Client: The target is a DUF2750 domain-containing protein from Pseudomonadota: MKVNPKQIQAVLTLSPERRFEHFLKVVTDQELVWGLYHDGWAMAADDEGVPAFPLWPREEYAELNAIGEWESFTPKSISLADLMGEFLPGFQEKQMLPCIFLTPGGRGLTPTVEQLREAINAELQRY

The starting nanobody, numbered sequentially like the target, is: DVQLVESGGGLVQPGGSLRLSCAASESSISGLIAAWYRQGPGEQRELVAVIFVYDYKRYADSVKGRFTISRDNAKNMVYLLMSNLRPEDTAVYYCNRGANSPWGQGTQVTVSS

Co-folded model of the target and the binder:
Amino acid sequence: MKVNPKQIQAVLTLSPERRFEHFLKVVTDQELVWGLYHDGWAMAADDEGVPAFPLWPREEYAELNAIGEWESFTPKSISLADLMGEFLPGFQEKQMLPCIFLTPGGRGLTPTVEQLREAINAELQRY
Amino acid sequence: DVQLVESGGGLVQPGGSLRLSCAASESSISGLIAAWYRQGPGEQRELVAVIFVYDYKRYADSVKGRFTISRDNAKNMVYLLMSNLRPEDTAVYYCNRGANSPWGQGTQVTVSS
Repeated sequence: MKVNPKQIQAVLTLSPERRFEHFLKVVTDQELVWGLYHDGWAMAADDEGVPAFPLWPREEYAELNAIGEWESFTPKSISLADLMGEFLPGFQEKQMLPCIFLTPGGRGLTPTVEQLREAINAELQRY
Repeated sequence: DVQLVESGGGLVQPGGSLRLSCAASESSISGLIAAWYRQGPGEQRELVAVIFVYDYKRYADSVKGRFTISRDNAKNMVYLLMSNLRPEDTAVYYCNRGANSPWGQGTQVTVSS
């Protein structure tokens, strides 16, 4: 159930593109994604200042990012159904991007909502 | 997520000013983003201004230098100070915390001579 420390370290050293692939596999298998929450969801920004919603494939990875401005935030799960049916449409409506697998001191990928939806749907077809 | 309540809209002449208010009575807005959107007649809702956790602020190009977003954590309030208003600023203004947060009723701003 929990990810061991060596596995965490190995995943964190992957490129953002590889972390995105890992994200897709874990999220479609577990049917959960994780954000950080404290009376509302944590939000980041891309290089242009566009609001970006950070998403992680597991609680442990989200928790690692509960530092600095987010130190009072805790991981909170979102079902894959809610991600696809409620959150992704909401991001598009609110001109926000998903931010996939942000790491401490690093960057996450910020695909468009449509790119993420297509990637998740493609991964789901493999089951 | 708690629905936010907008107020402070009204009729103003070009070049005038208004301050919009956004309240959340039952939960803290400290440490969260807040954003102002607007929707003009026949248009899609557009993002106008964002205030982030450490009060970093971003504005749409169309309002830079004229609008100021701010936050008062003690009062649990977010504000949008609009200066040098123009007819194209006429819209219903909404505040929102992003993600899946529900929209409020908004507050109408009308800029007309």

Consultant: The structures are all computed, so every effect on binding is a prediction rather than a measurement.

Client: True or false: changing the binder's L to G at position 32 and V to G at 53 would cost it binding.

Consultant: True, the predicted loss is large. L32 in CDR1 rests against target G40 and F73, and V53 in CDR2 against target E69. The variant has no reliable placement, perhaps because glycine removes those side chains and loosens both loops. The starting design remains our template.

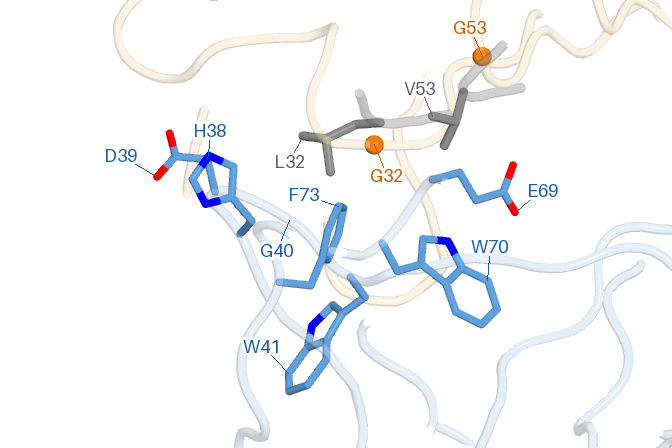
L32G and V53G overlaid on the earlier pose near target G40, E69 and F73, with old side chains gray, new ones orange and target residues blue. Only one of the repeated predictions is pictured each time, with dashes for its possible hydrogen bonds; the text goes by what most predictions agree on, which may be fewer bonds.

Client: What do R to F at position 58, N to D at 96 and N to F at 100 do to binding?

Consultant: They weaken predicted binding greatly, leaving no dependable pose. In the template, R58 hydrogen-bonds to the target's E48 backbone, while N96 and N100 in CDR3 bond to target K94 and E86. Phenylalanine side chains cannot make such bonds, though no single replacement can be blamed.

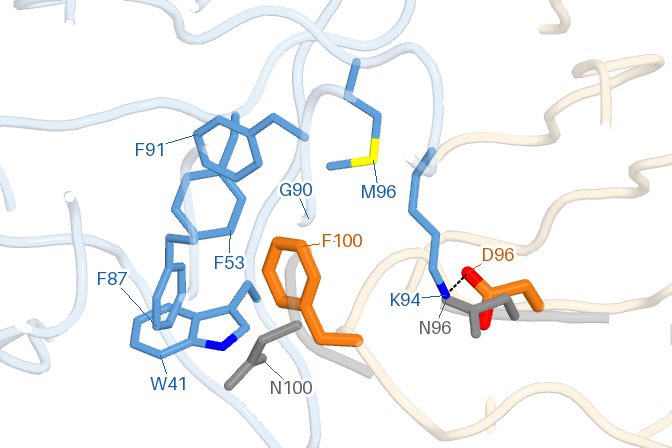
N100F and N96D near target F87 and K94.

Client: Could L to R at position 32, R to E at 58 and S to P at 101 boost binding?

Consultant: No, they are predicted to reduce it sharply, and the binder's position becomes uncertain. Proline lacks a backbone NH, which might disturb S101's backbone bond to target K94. Glutamate at 58 could also be repelled by target E48.

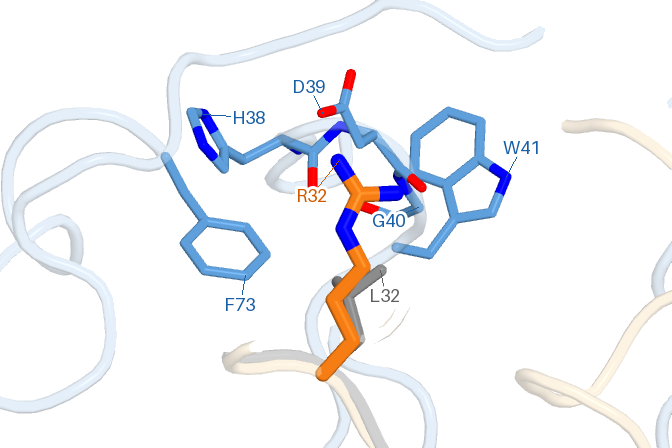
L32R overlaid on the earlier pose near target D39, G40 and F73.

Client: Tell me whether L to F at position 32, I to P at 33 and N to S at 100 improve affinity.

Consultant: No, predicted affinity drops steeply, with no trustworthy complex. I33 normally lies against target M43. Proline may distort CDR1 there, and serine may fall short of target E86, but these effects cannot be separated.

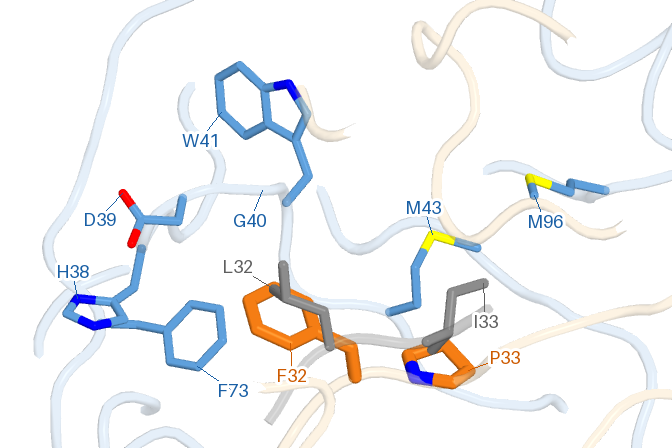
L32F and I33P near target G40, M43 and F73.

Client: True or false: S to L at position 28 and G to R at 98 would cost binding.

Consultant: True, much of the predicted binding is lost. S28 only grazes target D39, and G98 grazes target K94 and M96. No convincing pose emerges, although a long, positive arginine could plausibly be awkward beside that lysine.

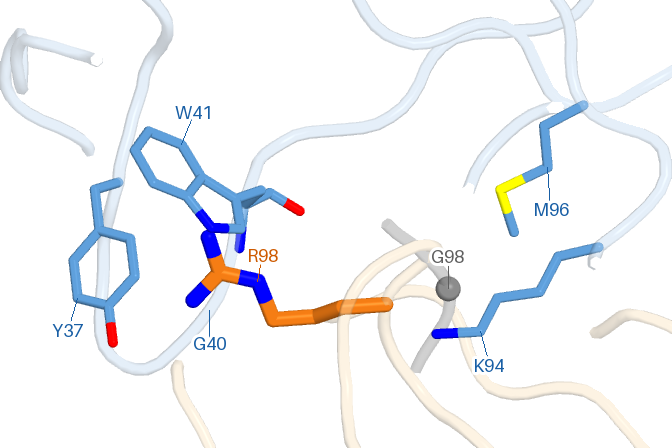
G98R overlaid on the earlier pose near target W41, K94 and M96.

Client: What does I to F at position 33 do to binding?

Consultant: It strengthens predicted binding greatly. The ring keeps isoleucine's contact with target M43 and extends to P51, while binder F52 also reaches M43. Better filling of this nonpolar patch apparently outweighs losing binder V50's contact with P51 and N96's hydrogen bond to target K94. This becomes the template.

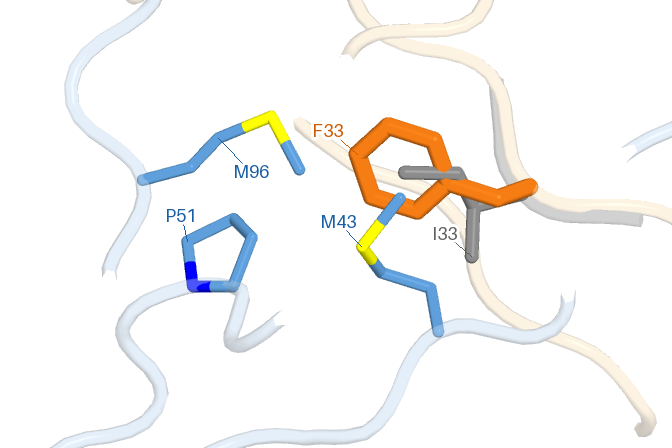
I33F beside target M43, P51 and M96.

Client: Could A to P at position 99 and N to I at 100 boost binding?

Consultant: Yes, they are expected to boost it. Like alanine, P99 touches target F53 and F87 and bonds through its backbone to K94, but it adds G90, F91 and M96. I100 trades a hydrogen bond to target E86 for packing against it, still touching F87. Binder F33 now reaches M96, and G98 gains a backbone bond to K94. The pair seems to fit this largely hydrophobic surface more closely, and both join the template.

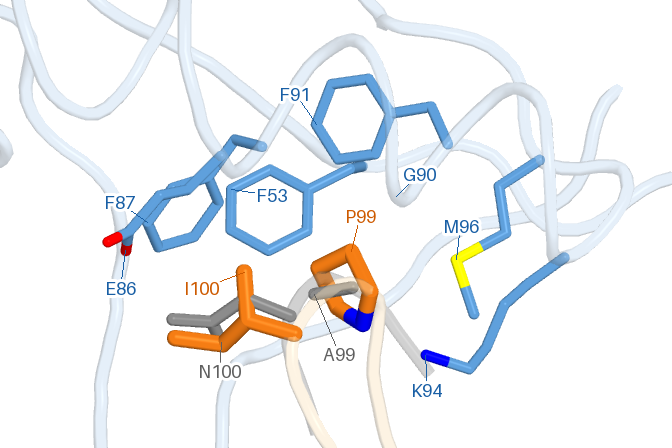
A99P and N100I among target F53, E86, F87, F91 and M96.

Client: Tell me whether N to Q at position 96 and I to D at 100 improve affinity.

Consultant: No, computed affinity falls a long way. Q96 leans on target K94 just as asparagine does. D100 gains a hydrogen bond to target W41 but puts a negative charge close to E86, where isoleucine is neutral. Repulsion is a plausible cause.

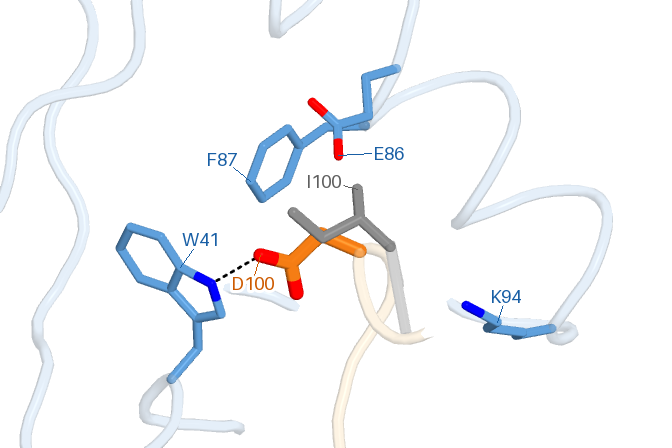
I100D near target W41, E86 and F87.

Client: True or false: L to M at position 32 and V to K at 53 would cost binding.

Consultant: False, predicted binding is retained. M32 merely brushes target D39 and F73, where leucine sits firmly, and binder F52 loses target M43. K53 keeps target E69 and adds W70, and binder Y54 gains a backbone bond to E69. These shifts may cancel, and the template stays.

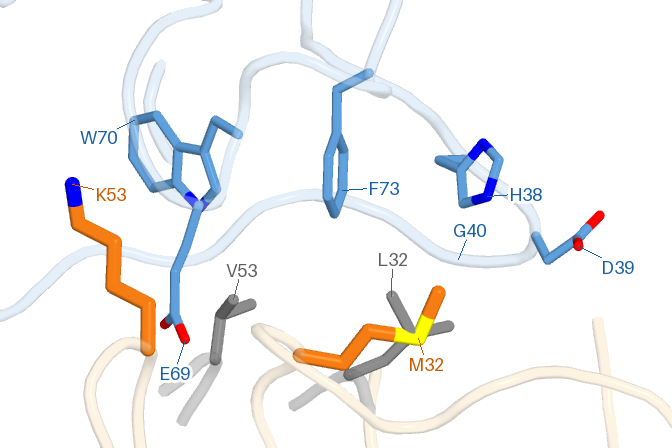
L32M and V53K near target D39, E69, W70 and F73.

Client: What do F to L at position 33 and R to T at 97 do to binding?

Consultant: They weaken it in the model. Leucine keeps target M43 and P51 but misses M96, and binder F52 loses M43. Threonine gives up arginine's hydrogen bond to the target's D39 backbone. Either loss could matter, and small gains at binder L32 and R58 evidently don't compensate.

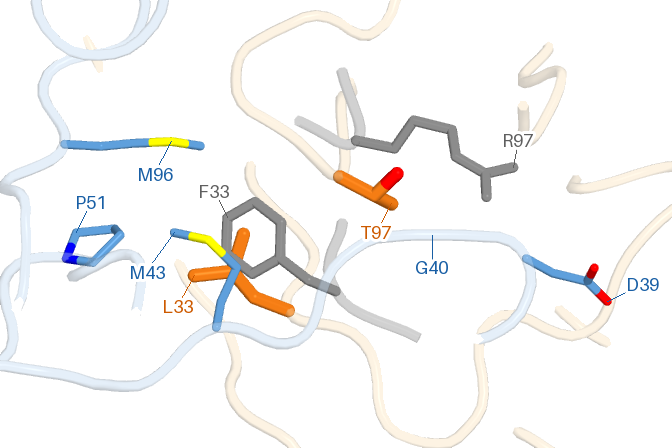
F33L and R97T near target D39, M43, P51 and M96.

Client: Could G to F at position 98 boost binding?

Consultant: No, predicted binding falls severely. The backbone bond to target K94 survives, and the ring adds contact with G40 and W41, so the contacts don't explain the loss. CDR3 may need glycine's small size or backbone freedom here.

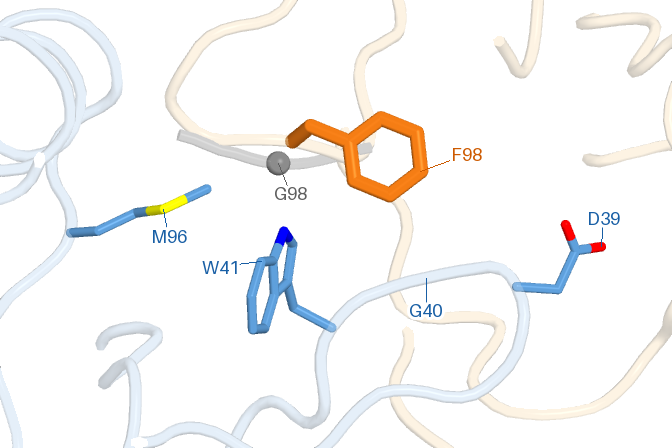
G98F near target G40 and W41.

Client: Tell me whether F to I at position 33 and G to W at 98 improve affinity.

Consultant: No, expected affinity drops heavily, and no reliable pose remains. This removes the ring spanning target M43, P51 and M96 while adding bulk at 98, where glycine bonds to target K94. Both replacements probably contribute, given the earlier variants.

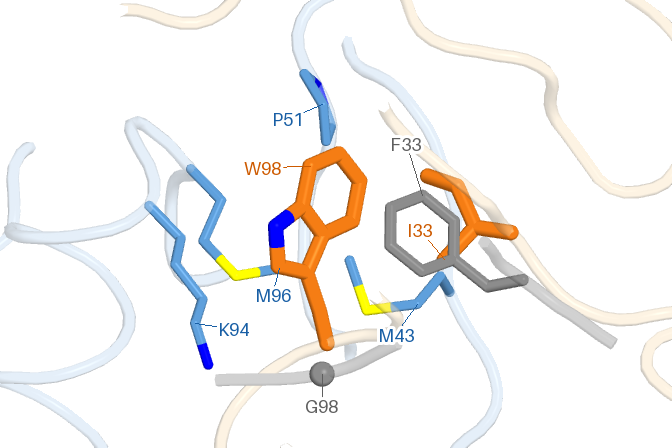
G98W and F33I near target M43, P51, K94 and M96.

Client: True or false: S to D at position 28, L to E at 32 and V to I at 53 would cost binding.

Consultant: True, the prediction is weaker binding. I53 extends from target E69 to W70 and F73, but E32 loses leucine's close fit against D39 and F73. D28, like serine, only skims D39. Placing acidic side chains near that aspartate may be unfavorable.

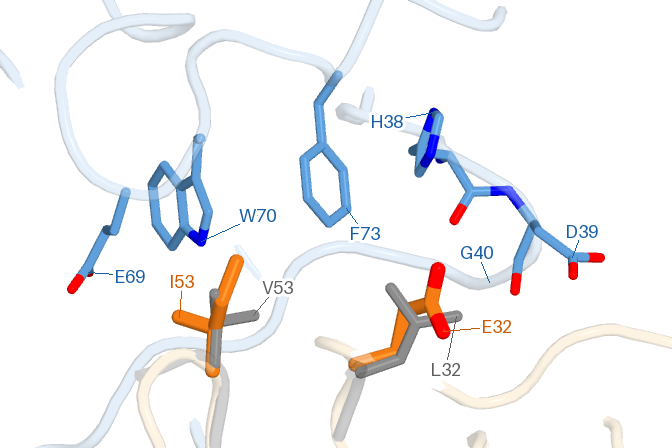
L32E and V53I near target D39, E69, W70 and F73.

Client: What does I to F at position 100 do to binding?

Consultant: It weakens modeled binding greatly. The ring still meets target E86 and F87, but binder P99 loses its contact with F87, and binder W103 no longer packs against E93. The bulkier residue seems to disturb its neighbors' fit.

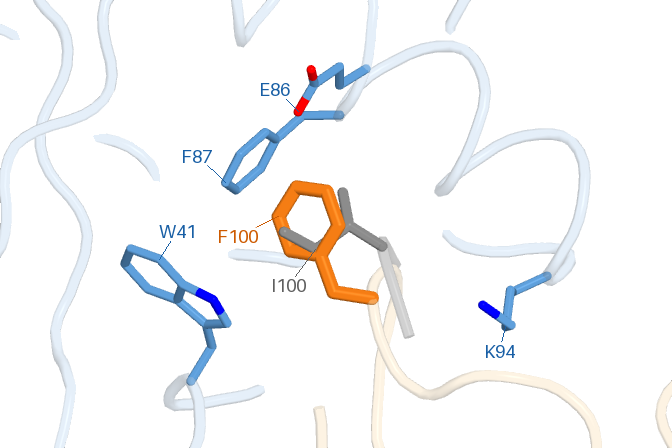
I100F beside target E86 and F87.

Client: Could S to Y at position 28 and I to H at 100 boost binding?

Consultant: No, a large reduction is predicted. Yet Y28 sits closer against target D39, H100 hydrogen-bonds to E86, and binder N96 regains its bond to K94. The contacts leave this unexplained, though a ring at 100 may again fit poorly.

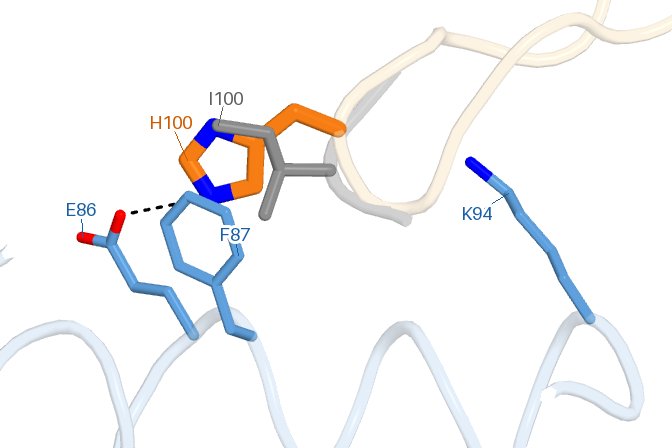
I100H near target E86, F87 and K94.

Client: Tell me whether R to G at position 97 improves affinity.

Consultant: No, predicted affinity is steady. The bond to the target's D39 backbone disappears, as does binder P99's contact with G90. Arginine thus looks dispensable, which points toward position 33 in the earlier variant pairing L33 with T97. The template keeps R97.

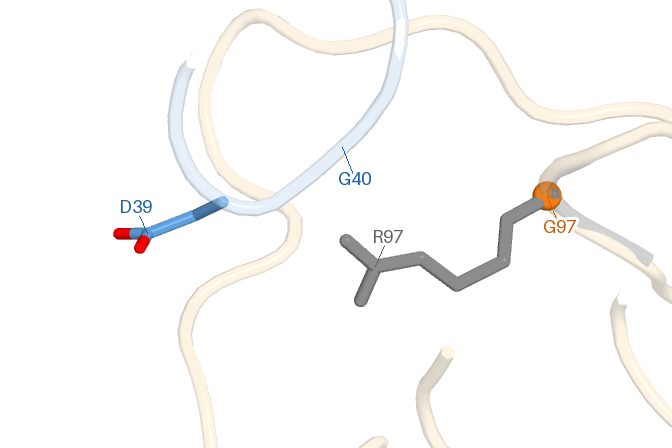
R97G near target D39 and G40.

Client: True or false: P to L at position 99 would cost binding.

Consultant: True, the computed loss is large. Leucine leaves proline's pocket of target F53, F87, G90, F91 and M96, and only brushes G40 and K94. The binder shifts, gaining a salt bridge from its R45 to target E93 but losing contacts with D39 and M96. Hydrophobicity alone seems insufficient without a compact shape.

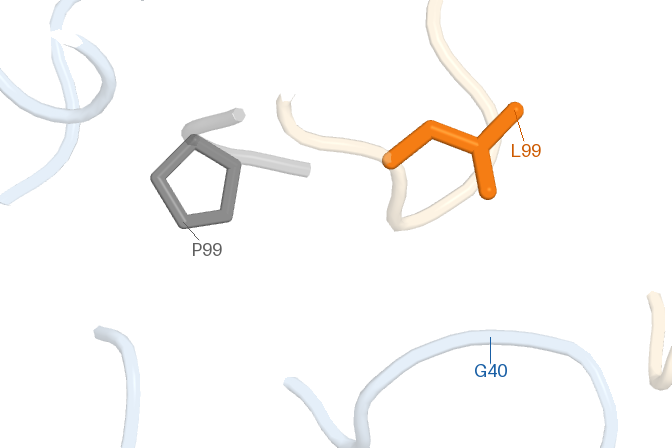
P99L near target G40, with the old binder overlaid on the new pose.

Client: What do L to H at position 32 and P to D at 99 do to binding?

Consultant: They weaken predicted binding substantially. H32 hydrogen-bonds to the target's H38 and D39 backbone, and binder S27 and S28 also bond to D39. However, D99 leaves the pocket for target W41, and binder G98 loses its bond to K94. A charge probably suits that nonpolar pocket poorly.

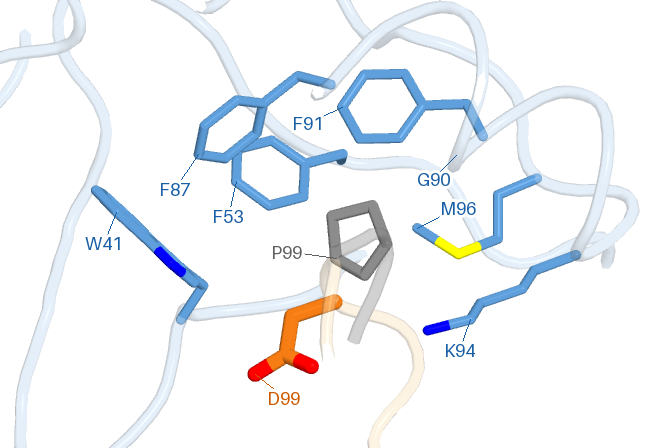
P99D near target W41, F53, F87 and F91.

Client: Could Y to N at position 54, D to G at 55 and R to N at 58 boost binding?

Consultant: Yes, they are predicted to boost it. N54 adds a hydrogen bond to target E69, which tyrosine only rests against in the template. N58 keeps arginine's contact with target G49 and bonds to the E48 and G49 backbone. Position 55 makes no lasting contact either way, while binder Y56 now meets G49. Short amides may suit these target loops and edges, though credit is shared. All three are kept.

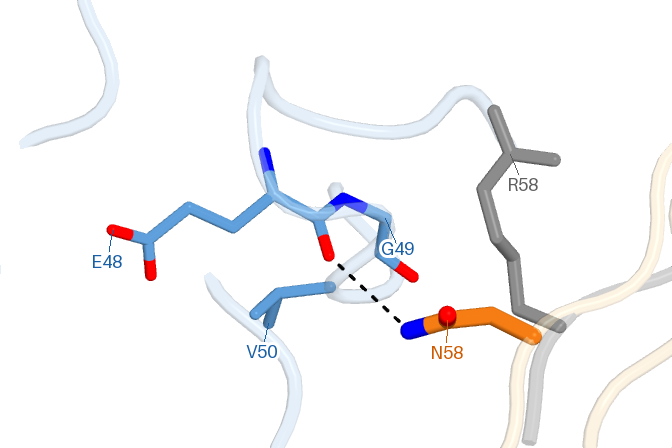
R58N beside target E48, G49 and V50.

Client: Which design is best overall?

Consultant: That last variant, combining F33, N54, G55, N58, P99 and I100. It has a confidently modeled interface and is predicted to bind far better than the start: DVQLVESGGGLVQPGGSLRLSCAASESSISGLFAAWYRQGPGEQRELVAVIFVNGYKNYADSVKGRFTISRDNAKNMVYLLMSNLRPEDTAVYYCNRGPISPWGQGTQVTVSS

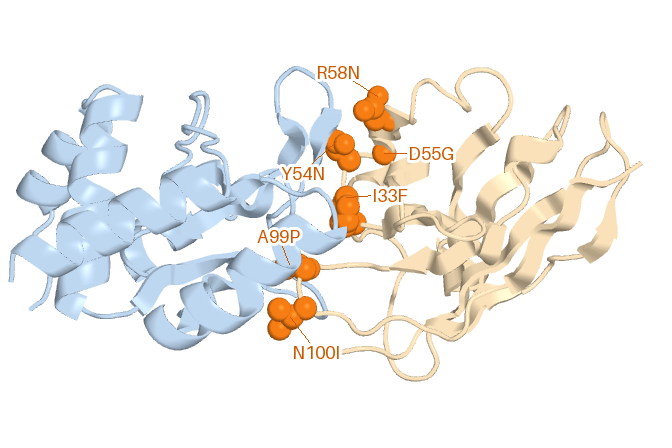
The final complex, with the target pale blue, the binder pale orange and side chains differing from the start as orange spheres.

Client: What does this target want from a binder?

Consultant: The predictions favor closely fitted nonpolar side chains at the center: phenylalanine at binder position 33 against target M43, P51 and M96, proline at 99 in the pocket by F53, F87 and F91, and isoleucine at 100 against E86 and F87. Glycine is preferred at 98, whose backbone bonds to target K94 along with those of P99 and S101. Framework Y37 and W103 also hold that lysine, and binder F52 covers target M43 through A45.

Around the edge, they favor asparagines at 54 and 58, together with G55, for hydrogen bonds to target E69 and the E48 and G49 backbone. Positions 53 and 97 appear more tolerant. They disfavor bulk at 98, leucine at 99, rings at 100 and, less certainly, acidic residues at 99 or near target D39 and E86. Extra hydrogen bonds do not appear to make up for a disturbed central fit.